Side-chain replacements in a minibinder designed against methyl-coenzyme M reductase operon protein D

The target was methyl-coenzyme M reductase operon protein D from Methanococcus vannielii. Its binding site consisted of strands and loops, with a basic stretch near the N terminus, a long loop rich in glycine and proline, and a phenylalanine toward the C terminus.

Target sequence: MIELEVFPHRYLKAETTENFLNSAYSFSTVERVVIHGESLPKKVGYGPAKGSPVNHSEKKEITVKGVPVELNLQVGRLWVLLKDESEIEKIDELCKELFPFGYRLTKGKFLRDTPTVSDFIKYGESAVENIDPKLLSATDPRSKFQNSVKMIPKSENSTE

Starting sequence of the 87-residue helical binder: GNMALLREAYRLFRILERAFEGGIRVSAEEYLRIAQRIIEIFRELSFRGGRSLAMRARKYQRQLYRFVYYGDRESAEELRRNLAAEQ

The predicted pose of the binder on its target:
């Protein structure tokens, strides 16, 4: 297994994230893509706008391989888990297409193998039971601004 | 240009700081409209700027969000210093 970090020089719009995820998952070696970024709360928590809903262009529902996914974050980087190195150039070409403003692509170790208590807090109990253990290490549990990803389960009629 | 956008972002951010501290009164709608304008400035700088400016503007956007949505005063202090240094 090979791990890549995709670090665009700009926070991504929801449409760009959607395009990346769907294109990356079409490659035969891609096992998982984890998105990481700054959480967007439901409501403003402090200051003159406390209690107001957060209506942000990056806070949207997208569709990944026919599955709705709710984005509650500004996507700032992505981690791609590959079976082998054979399609790294395809990931790089995808990045060149989607990130004209610039990006960094780095091979390294970014994902953890086992779930933690912080992963329970971030993903909820039922989601932790079904999440790939490597995915569960995607966010820094010690950050006071915890990042979040919400997956919507595929329908029963989904095909491979 | 880029310097005019950075100057406007700094001026608008100082308004948000005063409103947050209670030094001026603004409606929730106006507060968020000002924050949104600053975000648009940072996104424009990230797109049109060179590599260094794009990365700085990305950082400034993060600091602004942490201040506006989470009330993080450390992020506000860092952003104020960073915008002042851009002048």
């Amino acid at each position: 297994m090979i791990e890549l970090e995709v670090f665009p020089h700009r926070y991504l719009k929801a449409e760009t994230t959607e395009n990346f995820l769907n294109s990356a998952y079409s490659f035969s070696t891609v096992e998982r893509v984890v998105i990481h970024g700054e959480s967007l709360p439901k409501k403003v928590g402090y200051g003159p706008a406390k209690g107001s809903p957060v209506n942000h262009s990056e806070k949207k529902e997208i569709t990944v391989k026919g599955v709705p996914v709710e984005l509650n974050l500004q996507v700032g980087r992505l981690w791609v888990l590959l079976k082998d190195e054979s399609e790294i150039e395809k990931i790089d070409e995808l990045c060149k297409e989607l990130f004209p403003f610039g990006y960094r692509l780095t091979k390294g170790k970014f994902l953890r193998d086992t779930p933690t208590v912080s992963d329970f807090i971030k993903y909820g109990e039922s989601a932790v039971e079904n999440i790939d253990p490597k995915l569960l290490s995607a966010t820094d549990p010690r950050s006071k601004f915890q990042n979040s990803v919400k997956m919507i389960p595929k329908s029963e009629n989904s095909t491979e | 240009g880029n310097m005019a956008l950075l100057r406007e972002a700094y001026r608008l951010f100082r308004i948000l700081e005063r409103a947050f501290e209670g030094g001026i009164r603004v409606s929730a709608e106006e507060y968020l409209r000002i924050a949104q304008r600053i975000i648009e400035i940072f996104r424009e700088l990230s797109f049109r700027g060179g590599r260094s400016l794009a990365m700085r503007a990305r950082k400034y956007q993060r600091q602004l969000y942490r201040f506006v949505y989470y009330g993080d005063r450390e992020s506000a202090e860092e952003l104020r210093r960073n915008l002042a240094a851009e002048q």

All structures and outcomes were computed predictions, and nothing was measured in the laboratory. Each variant was made from, and compared with, the parent sequence, meaning the best design at that point. Target residues are identified as such, and all others belong to the binder.

The first variant carried Ser46Ala in helix 2, where the serine lay against target Arg10. Predicted affinity increased, and the replacement was kept. Alanine made the same contact, suggesting that a small nonpolar group suited this spot better than a hydroxyl, which is costly to bury without a partner.

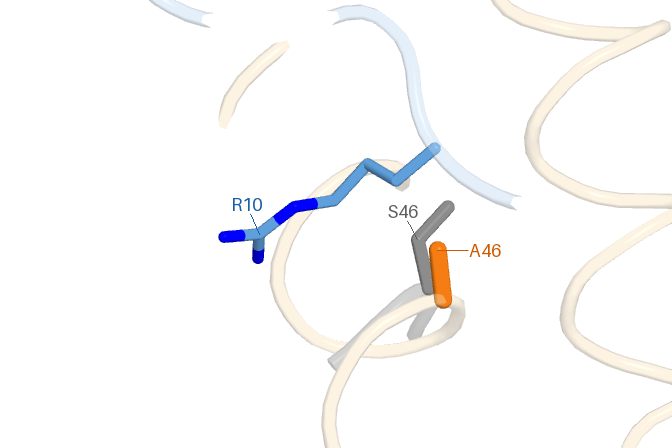
Ser46Ala beside target Arg10, with the old side chain in gray, the new one in orange and the target in blue. Dashes in these pictures mark polar contacts in a single prediction; the text counts only contacts that most of the models share.

Ala28Pro/Arg43Tyr/Gln61His came next. In helix 2, Ala28 touched target Ala49, and Arg43 formed a salt bridge with target Glu58 while lying against target Arg10 and Lys13. Gln61, in helix 3, grazed target Tyr11 and Gln74. Predicted affinity increased slightly, and all three replacements were carried forward. Pro28 kept its contact, Tyr43 hydrogen-bonded to target Glu58, and His61 rested on target Tyr11 and bonded to target Gln74. Relief of charge repulsion at position 43 may have helped, although no replacement was isolated.

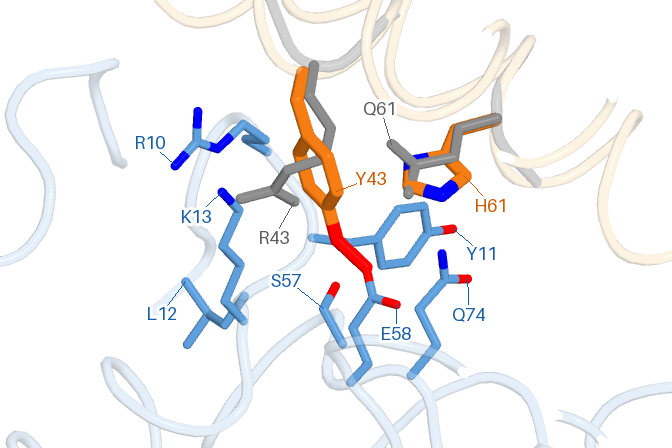
Arg43Tyr and Gln61His among target Arg10, Tyr11, Lys13, Glu58 and Gln74.

Ala46Gln/Arg58Trp/Val68Ala altered the alanine beside target Arg10, a valine at the fringe of target Val44 and Tyr46, and Arg58 in helix 3. This arginine lay against target Phe7 and Tyr11 and hydrogen-bonded to the backbone of target Pro8 and Gly76. Predicted affinity decreased sharply. Gln46 made a backbone hydrogen bond with target Arg10, and Trp58 engaged only target Tyr11. Losing the arginine's bonds was a plausible cause, though crowding at position 46 could have contributed.

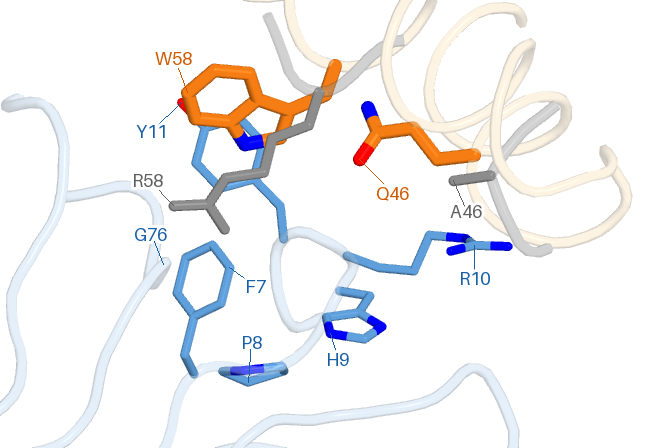
Arg58Trp and Ala46Gln with target Phe7, Pro8, Arg10, Tyr11 and Gly76.

Both sites of Arg51Ala/Tyr65Leu lay in helix 3, where Arg51 touched target His9 and Tyr65 hydrogen-bonded to target His56, Glu58 and Gln74. Predicted affinity was essentially unchanged, so the parent sequence stayed. Ala51 scarcely reached the target, while Leu65 settled against target Glu38 and Gln74. Either both changes mattered little or their effects cancelled.

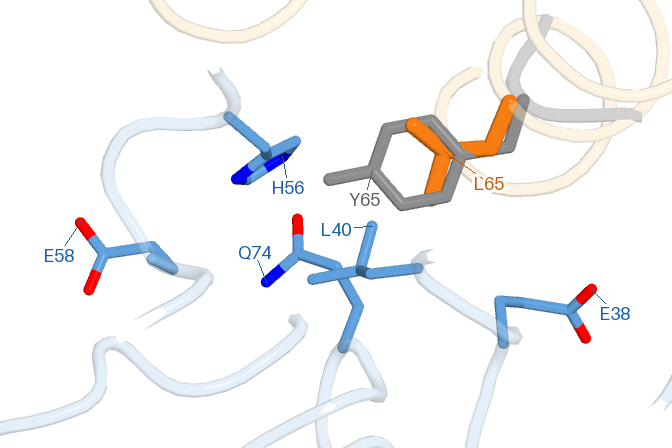
Tyr65Leu with target Glu38, Leu40, His56, Glu58 and Gln74.

Ala19Trp/Arg66Leu replaced a helix 1 alanine near target Pro48 and a helix 3 arginine that paired with target Glu38 and leaned on target Phe145. The result was a decrease in predicted affinity. Tryptophan remained peripheral despite its bulk, and Leu66 touched target Gln146 instead. The lost salt bridge may have been part of the cost.

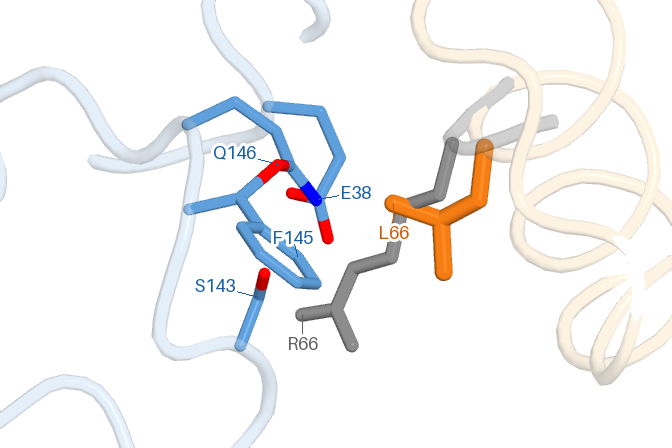
Arg66Leu near target Glu38, Phe145 and Gln146.

In Leu32Ser/Ile39Leu/Ala54Ser, the original Leu32 of helix 2 contacted target Val44 and Ala49, Ile39 met target His56, and Ala54 brushed target His9. A large decrease in predicted affinity followed. Leu39 preserved its contact and Ser54 stayed marginal, but Ser32 hardly reached the target. Reduced hydrophobic contact with the long loop was a likely explanation, though it was not tested separately.

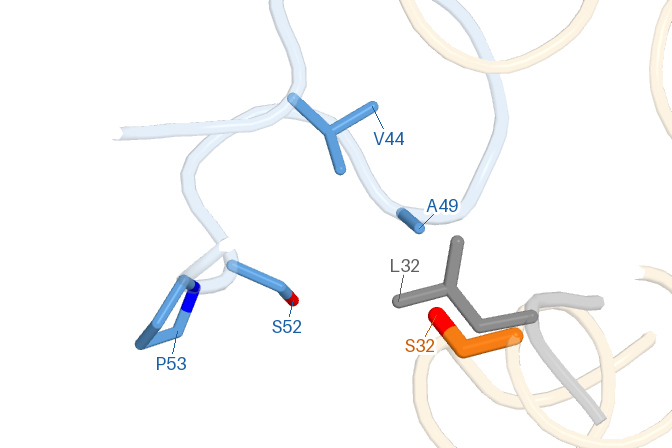
Leu32Ser facing target Val44, Ala49, Ser52 and Pro53.

Ile39Asn/Tyr65Asn/Asp72Asn changed two neighbors of target His56 and a loop aspartate lying against target Phe145. Predicted affinity held steady, and the variant was not retained. Asn39 and Asn65 hydrogen-bonded to target His56 and Gln74, respectively, while Asn72 had no stable partner. These polar contacts may have offset the lost packing.

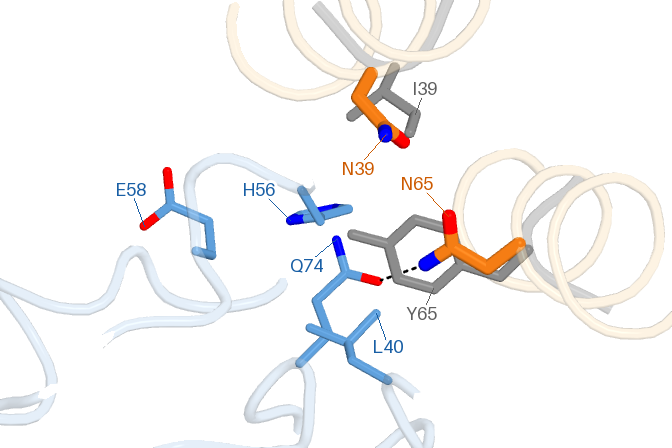
Tyr65Asn and Ile39Asn with target Leu40, His56, Glu58 and Gln74.

Ala19Ser/Met55Asn/His61Val involved the alanine near target Pro48, a helix 3 methionine spanning target Phe7 and His9, and the histidine bonded to target Gln74. This combination greatly decreased predicted affinity. Asn55 left the aromatic rings for a hydrogen bond with target Arg104, and Val61 touched target Tyr11 but could not replace the histidine's bond. Either loss could have been responsible.

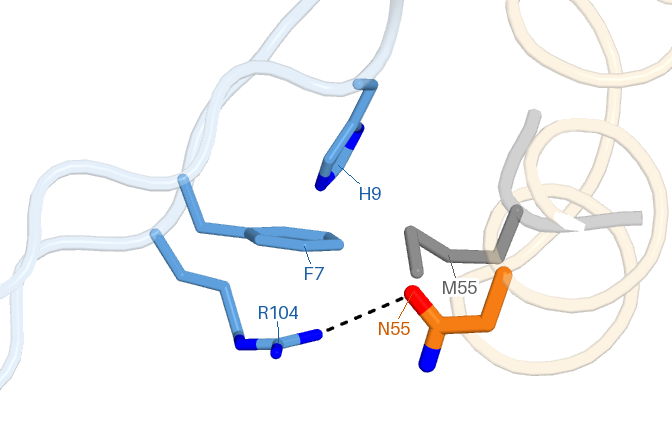
Met55Asn beside target Phe7, His9 and Arg104.

Arg66Lys/Tyr69Leu replaced the partner of target Glu38 and a helix 3 tyrosine nestled among target Leu40, Pro41, Val44 and Val54. There was little change in predicted affinity, and the parent sequence stood. Leu69 kept target Pro41 and Val54, along with a backbone-to-backbone hydrogen bond to target Gly45. Lys66 only grazed target Glu38, but Arg62 took up the salt bridge, possibly compensating.

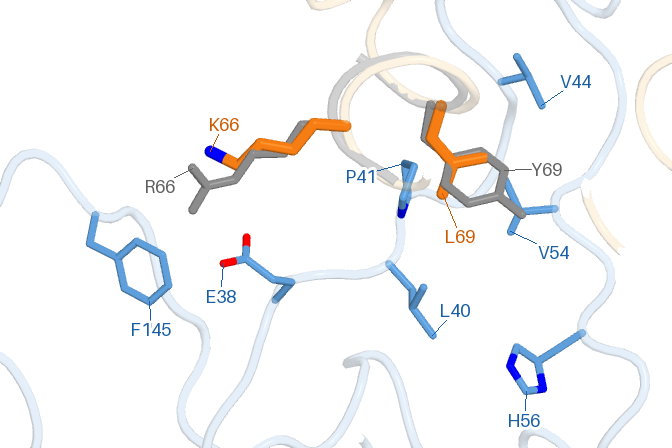
Tyr69Leu and Arg66Lys with target Glu38, Pro41, Val44, Val54 and Phe145.

Phe47Asp/Met55Leu exchanged a helix 2 phenylalanine touching target Pro100 and the methionine on target Phe7 and His9. A slight increase in predicted affinity made this the new parent sequence. Asp47 formed a salt bridge with target Arg10, and Leu55 stayed against target His9. An acidic group plausibly suited this basic stretch, although the two contributions were not separated.

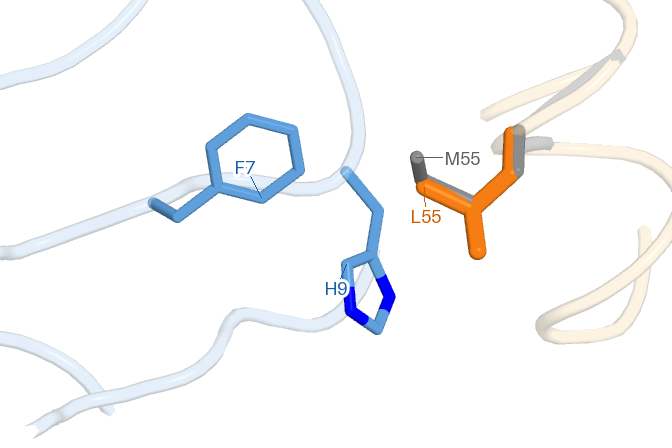
Met55Leu beside target Phe7 and His9.

Leu53Val affected a helix 3 residue with no persistent target contact. Predicted affinity remained about the same, and leucine was retained. Valine also stayed clear of the target, which probably explained the tolerance.

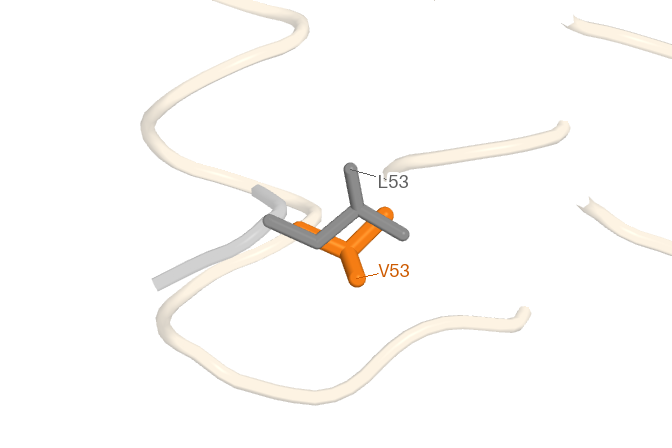
Leu53Val, with no target residue near enough to be drawn.

Glu40Asp/Tyr65Leu shortened a helix 2 glutamate that lacked a stable partner and removed the tyrosine lying against target Leu40, His56 and Gln74. Predicted affinity increased, and both replacements entered the parent sequence. Asp40 made no lasting contact, while Leu65 again met target Glu38 and Gln74. Elsewhere, Gln36 gained hydrogen bonds to target Ser57 and Ile39 regained target His56. Because Tyr65Leu had been neutral in another combination, the benefit may have depended on context, including how helix 2 sat.

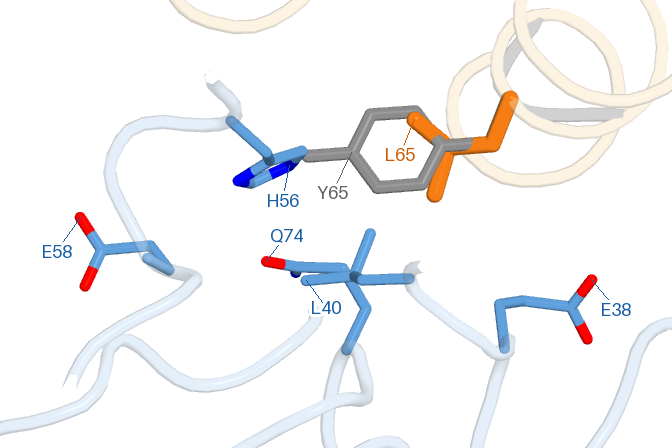
Tyr65Leu among target Glu38, Leu40, His56, Glu58 and Gln74.

Asp47Asn/Leu65Glu neutralized the partner of target Arg10 and placed a charge where leucine touched target Glu38 and Gln74. Predicted affinity decreased. Asn47 still hydrogen-bonded to target Arg10, and Glu65 bonded to target His56 and Gln74. These bonds apparently did not repay the lost salt bridge, the placement of an acid near target Glu38, or both.

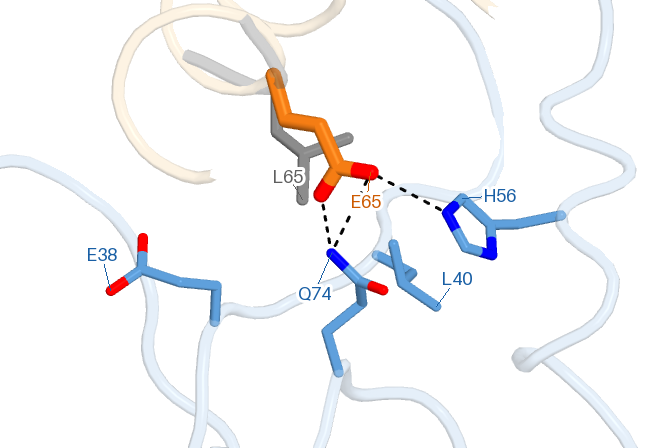
Leu65Glu with target Glu38, Leu40, His56 and Gln74.

Gln36Glu/Ala46Ser/Leu65Glu combined the same change at position 65 with replacements of the glutamine bonded to target Ser57 and the alanine against target Arg10. Here too, predicted affinity decreased. Glu36 lost hold of the target, Ser46 kept its contact, and Glu65 bonded as before. Glutamate at 65 was again suspect, but the return to serine at 46 probably carried its own cost.

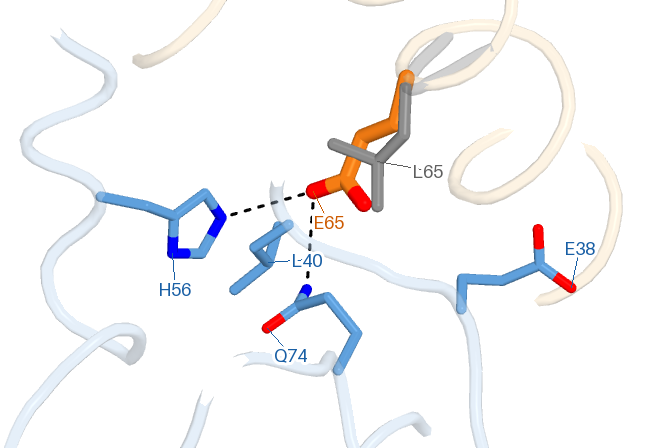
Leu65Glu shown against target Glu38, Leu40, His56 and Gln74.

Arg51Asp/Tyr70Ala changed an arginine near target His9 and Arg104, and a helix 3 tyrosine that bonded to target Ser39 and touched target Pro41 and Phe145. Predicted affinity barely moved, and neither replacement was kept. Asp51 still met target His9, while Ala70 retained only target Phe145. The ring seemed dispensable, unless reduced repulsion from target Arg104 masked its loss.

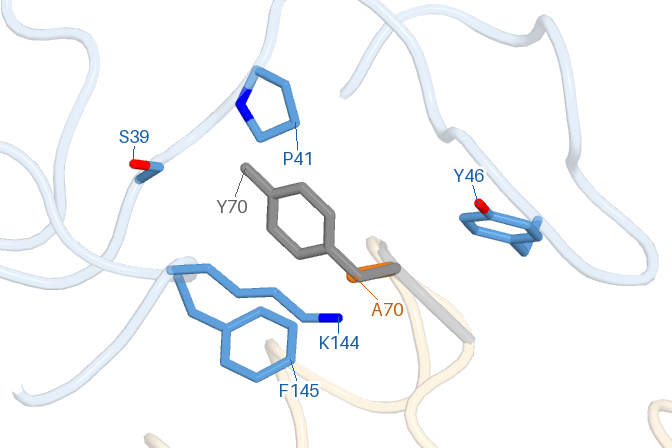
Tyr70Ala near target Ser39, Pro41 and Phe145.

Leu55Met/Arg58Met/Arg62Ile ran along helix 3, where Leu55 touched target His9, Arg58 bonded to the target backbone, and Arg62 lay against target Tyr11 and Glu38. The decrease in predicted affinity was large. Met55 regained target Phe7 and Ile62 kept its neighbors, but Met58 merely rested on target Arg10 and Tyr11. As with tryptophan, the bonds to target Pro8 and Gly76 disappeared, pointing to Arg58 without isolating it.

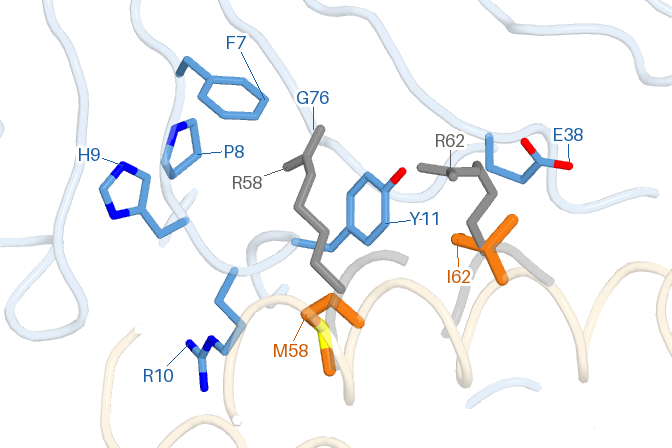
Arg58Met and Arg62Ile with target Phe7, Pro8, Tyr11, Glu38 and Gly76.

Leu55Ala/Arg66Phe replaced the leucine on target His9 and the arginine paired with target Glu38. The variant showed decreased predicted affinity. Ala55 no longer reached the target, and Phe66 touched target Glu38 and Phe145 without offering a complementary charge. Both the lost packing and the lost charge could have mattered.

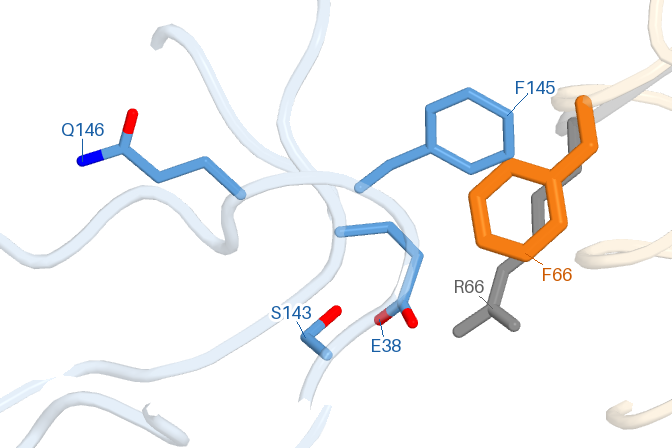
Arg66Phe near target Glu38, Ser143, Phe145 and Gln146.

In Ala19Met/Phe20Val/Leu65Asn, the original Ala19 bordered target Pro48, Phe20 covered target Tyr46, Gly47 and Pro48, and Leu65 met target Glu38 and Gln74. Predicted affinity was comparable to that of the parent sequence, which was retained. Met19 stayed peripheral, Val20 kept only target Tyr46, and Asn65 hydrogen-bonded to target Gln74. New contacts from Tyr31 and Phe67 to the long loop may have made up for the smaller valine.

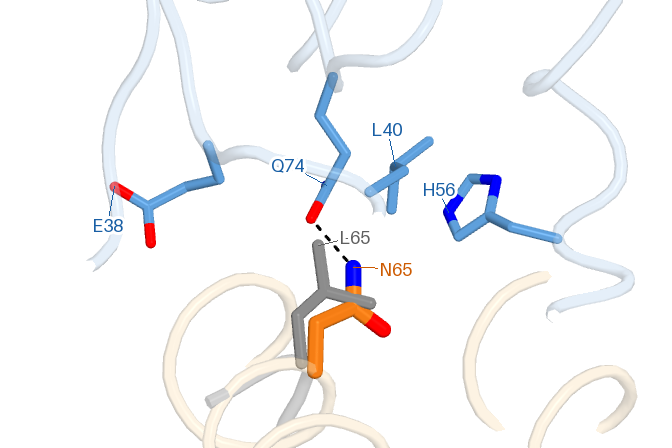
Leu65Asn with target Glu38, Leu40, His56 and Gln74.

Asn2Arg/Glu21Arg/Asp40Glu altered positions in helices 1 and 2 that had no stable target contacts. No appreciable change in predicted affinity resulted, and the variant was set aside. The new residues also stayed off the target. The contacts of Gln36 and Ile39 were lost, suggesting that neither they nor aspartate at 40 were essential.

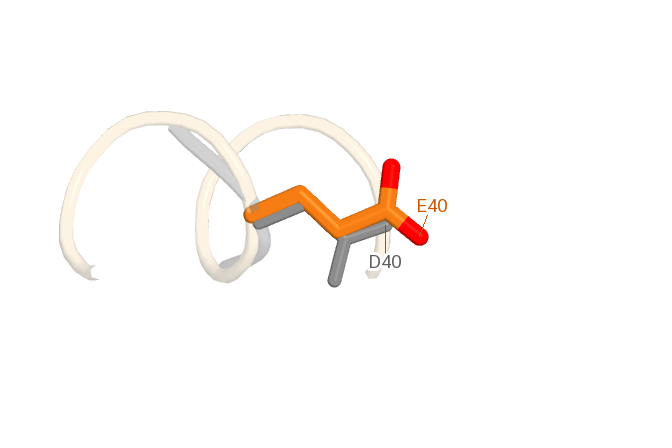
Asp40Glu, with no target residue close enough to be shown.

The best design overall carried Ala28Pro/Glu40Asp/Arg43Tyr/Ser46Ala/Phe47Asp/Met55Leu/Gln61His/Tyr65Leu. Its predicted affinity was far higher than that of the start, and its interface was modelled with confidence.

Final sequence: GNMALLREAYRLFRILERAFEGGIRVSPEEYLRIAQRIIDIFYELADRGGRSLALRARKYHRQLLRFVYYGDRESAEELRRNLAAEQ

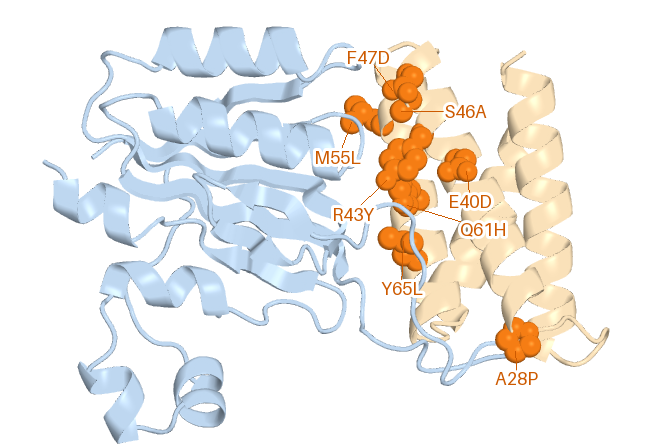
The whole final complex, with the target in pale blue, the binder in pale orange and side chains that differ from the start as orange spheres.

The predictions favored an interface carried mainly by helices 2 and 3. In helix 3, they favored arginine at 58 to bond with the backbone of target Pro8 and Gly76, leucine or methionine at 55 against target His9, and a positive charge at 66 near target Glu38. In helix 2, they favored leucine at 32 against target Val44 and Ala49, together with tyrosine at 43, alanine at 46 and aspartate at 47 around target Arg10. Only the alanine preference was isolated, and the others were inferred from combined replacements.

Position 65 accommodated leucine, tyrosine or asparagine, and the aromatic residues at 20, 69 and 70 could be made smaller in the combinations tried. The predictions argued against variants that removed Arg58, put short or polar side chains at 32 or 55, placed a hydrophobic residue at 66, or introduced glutamate at 65 near target Glu38.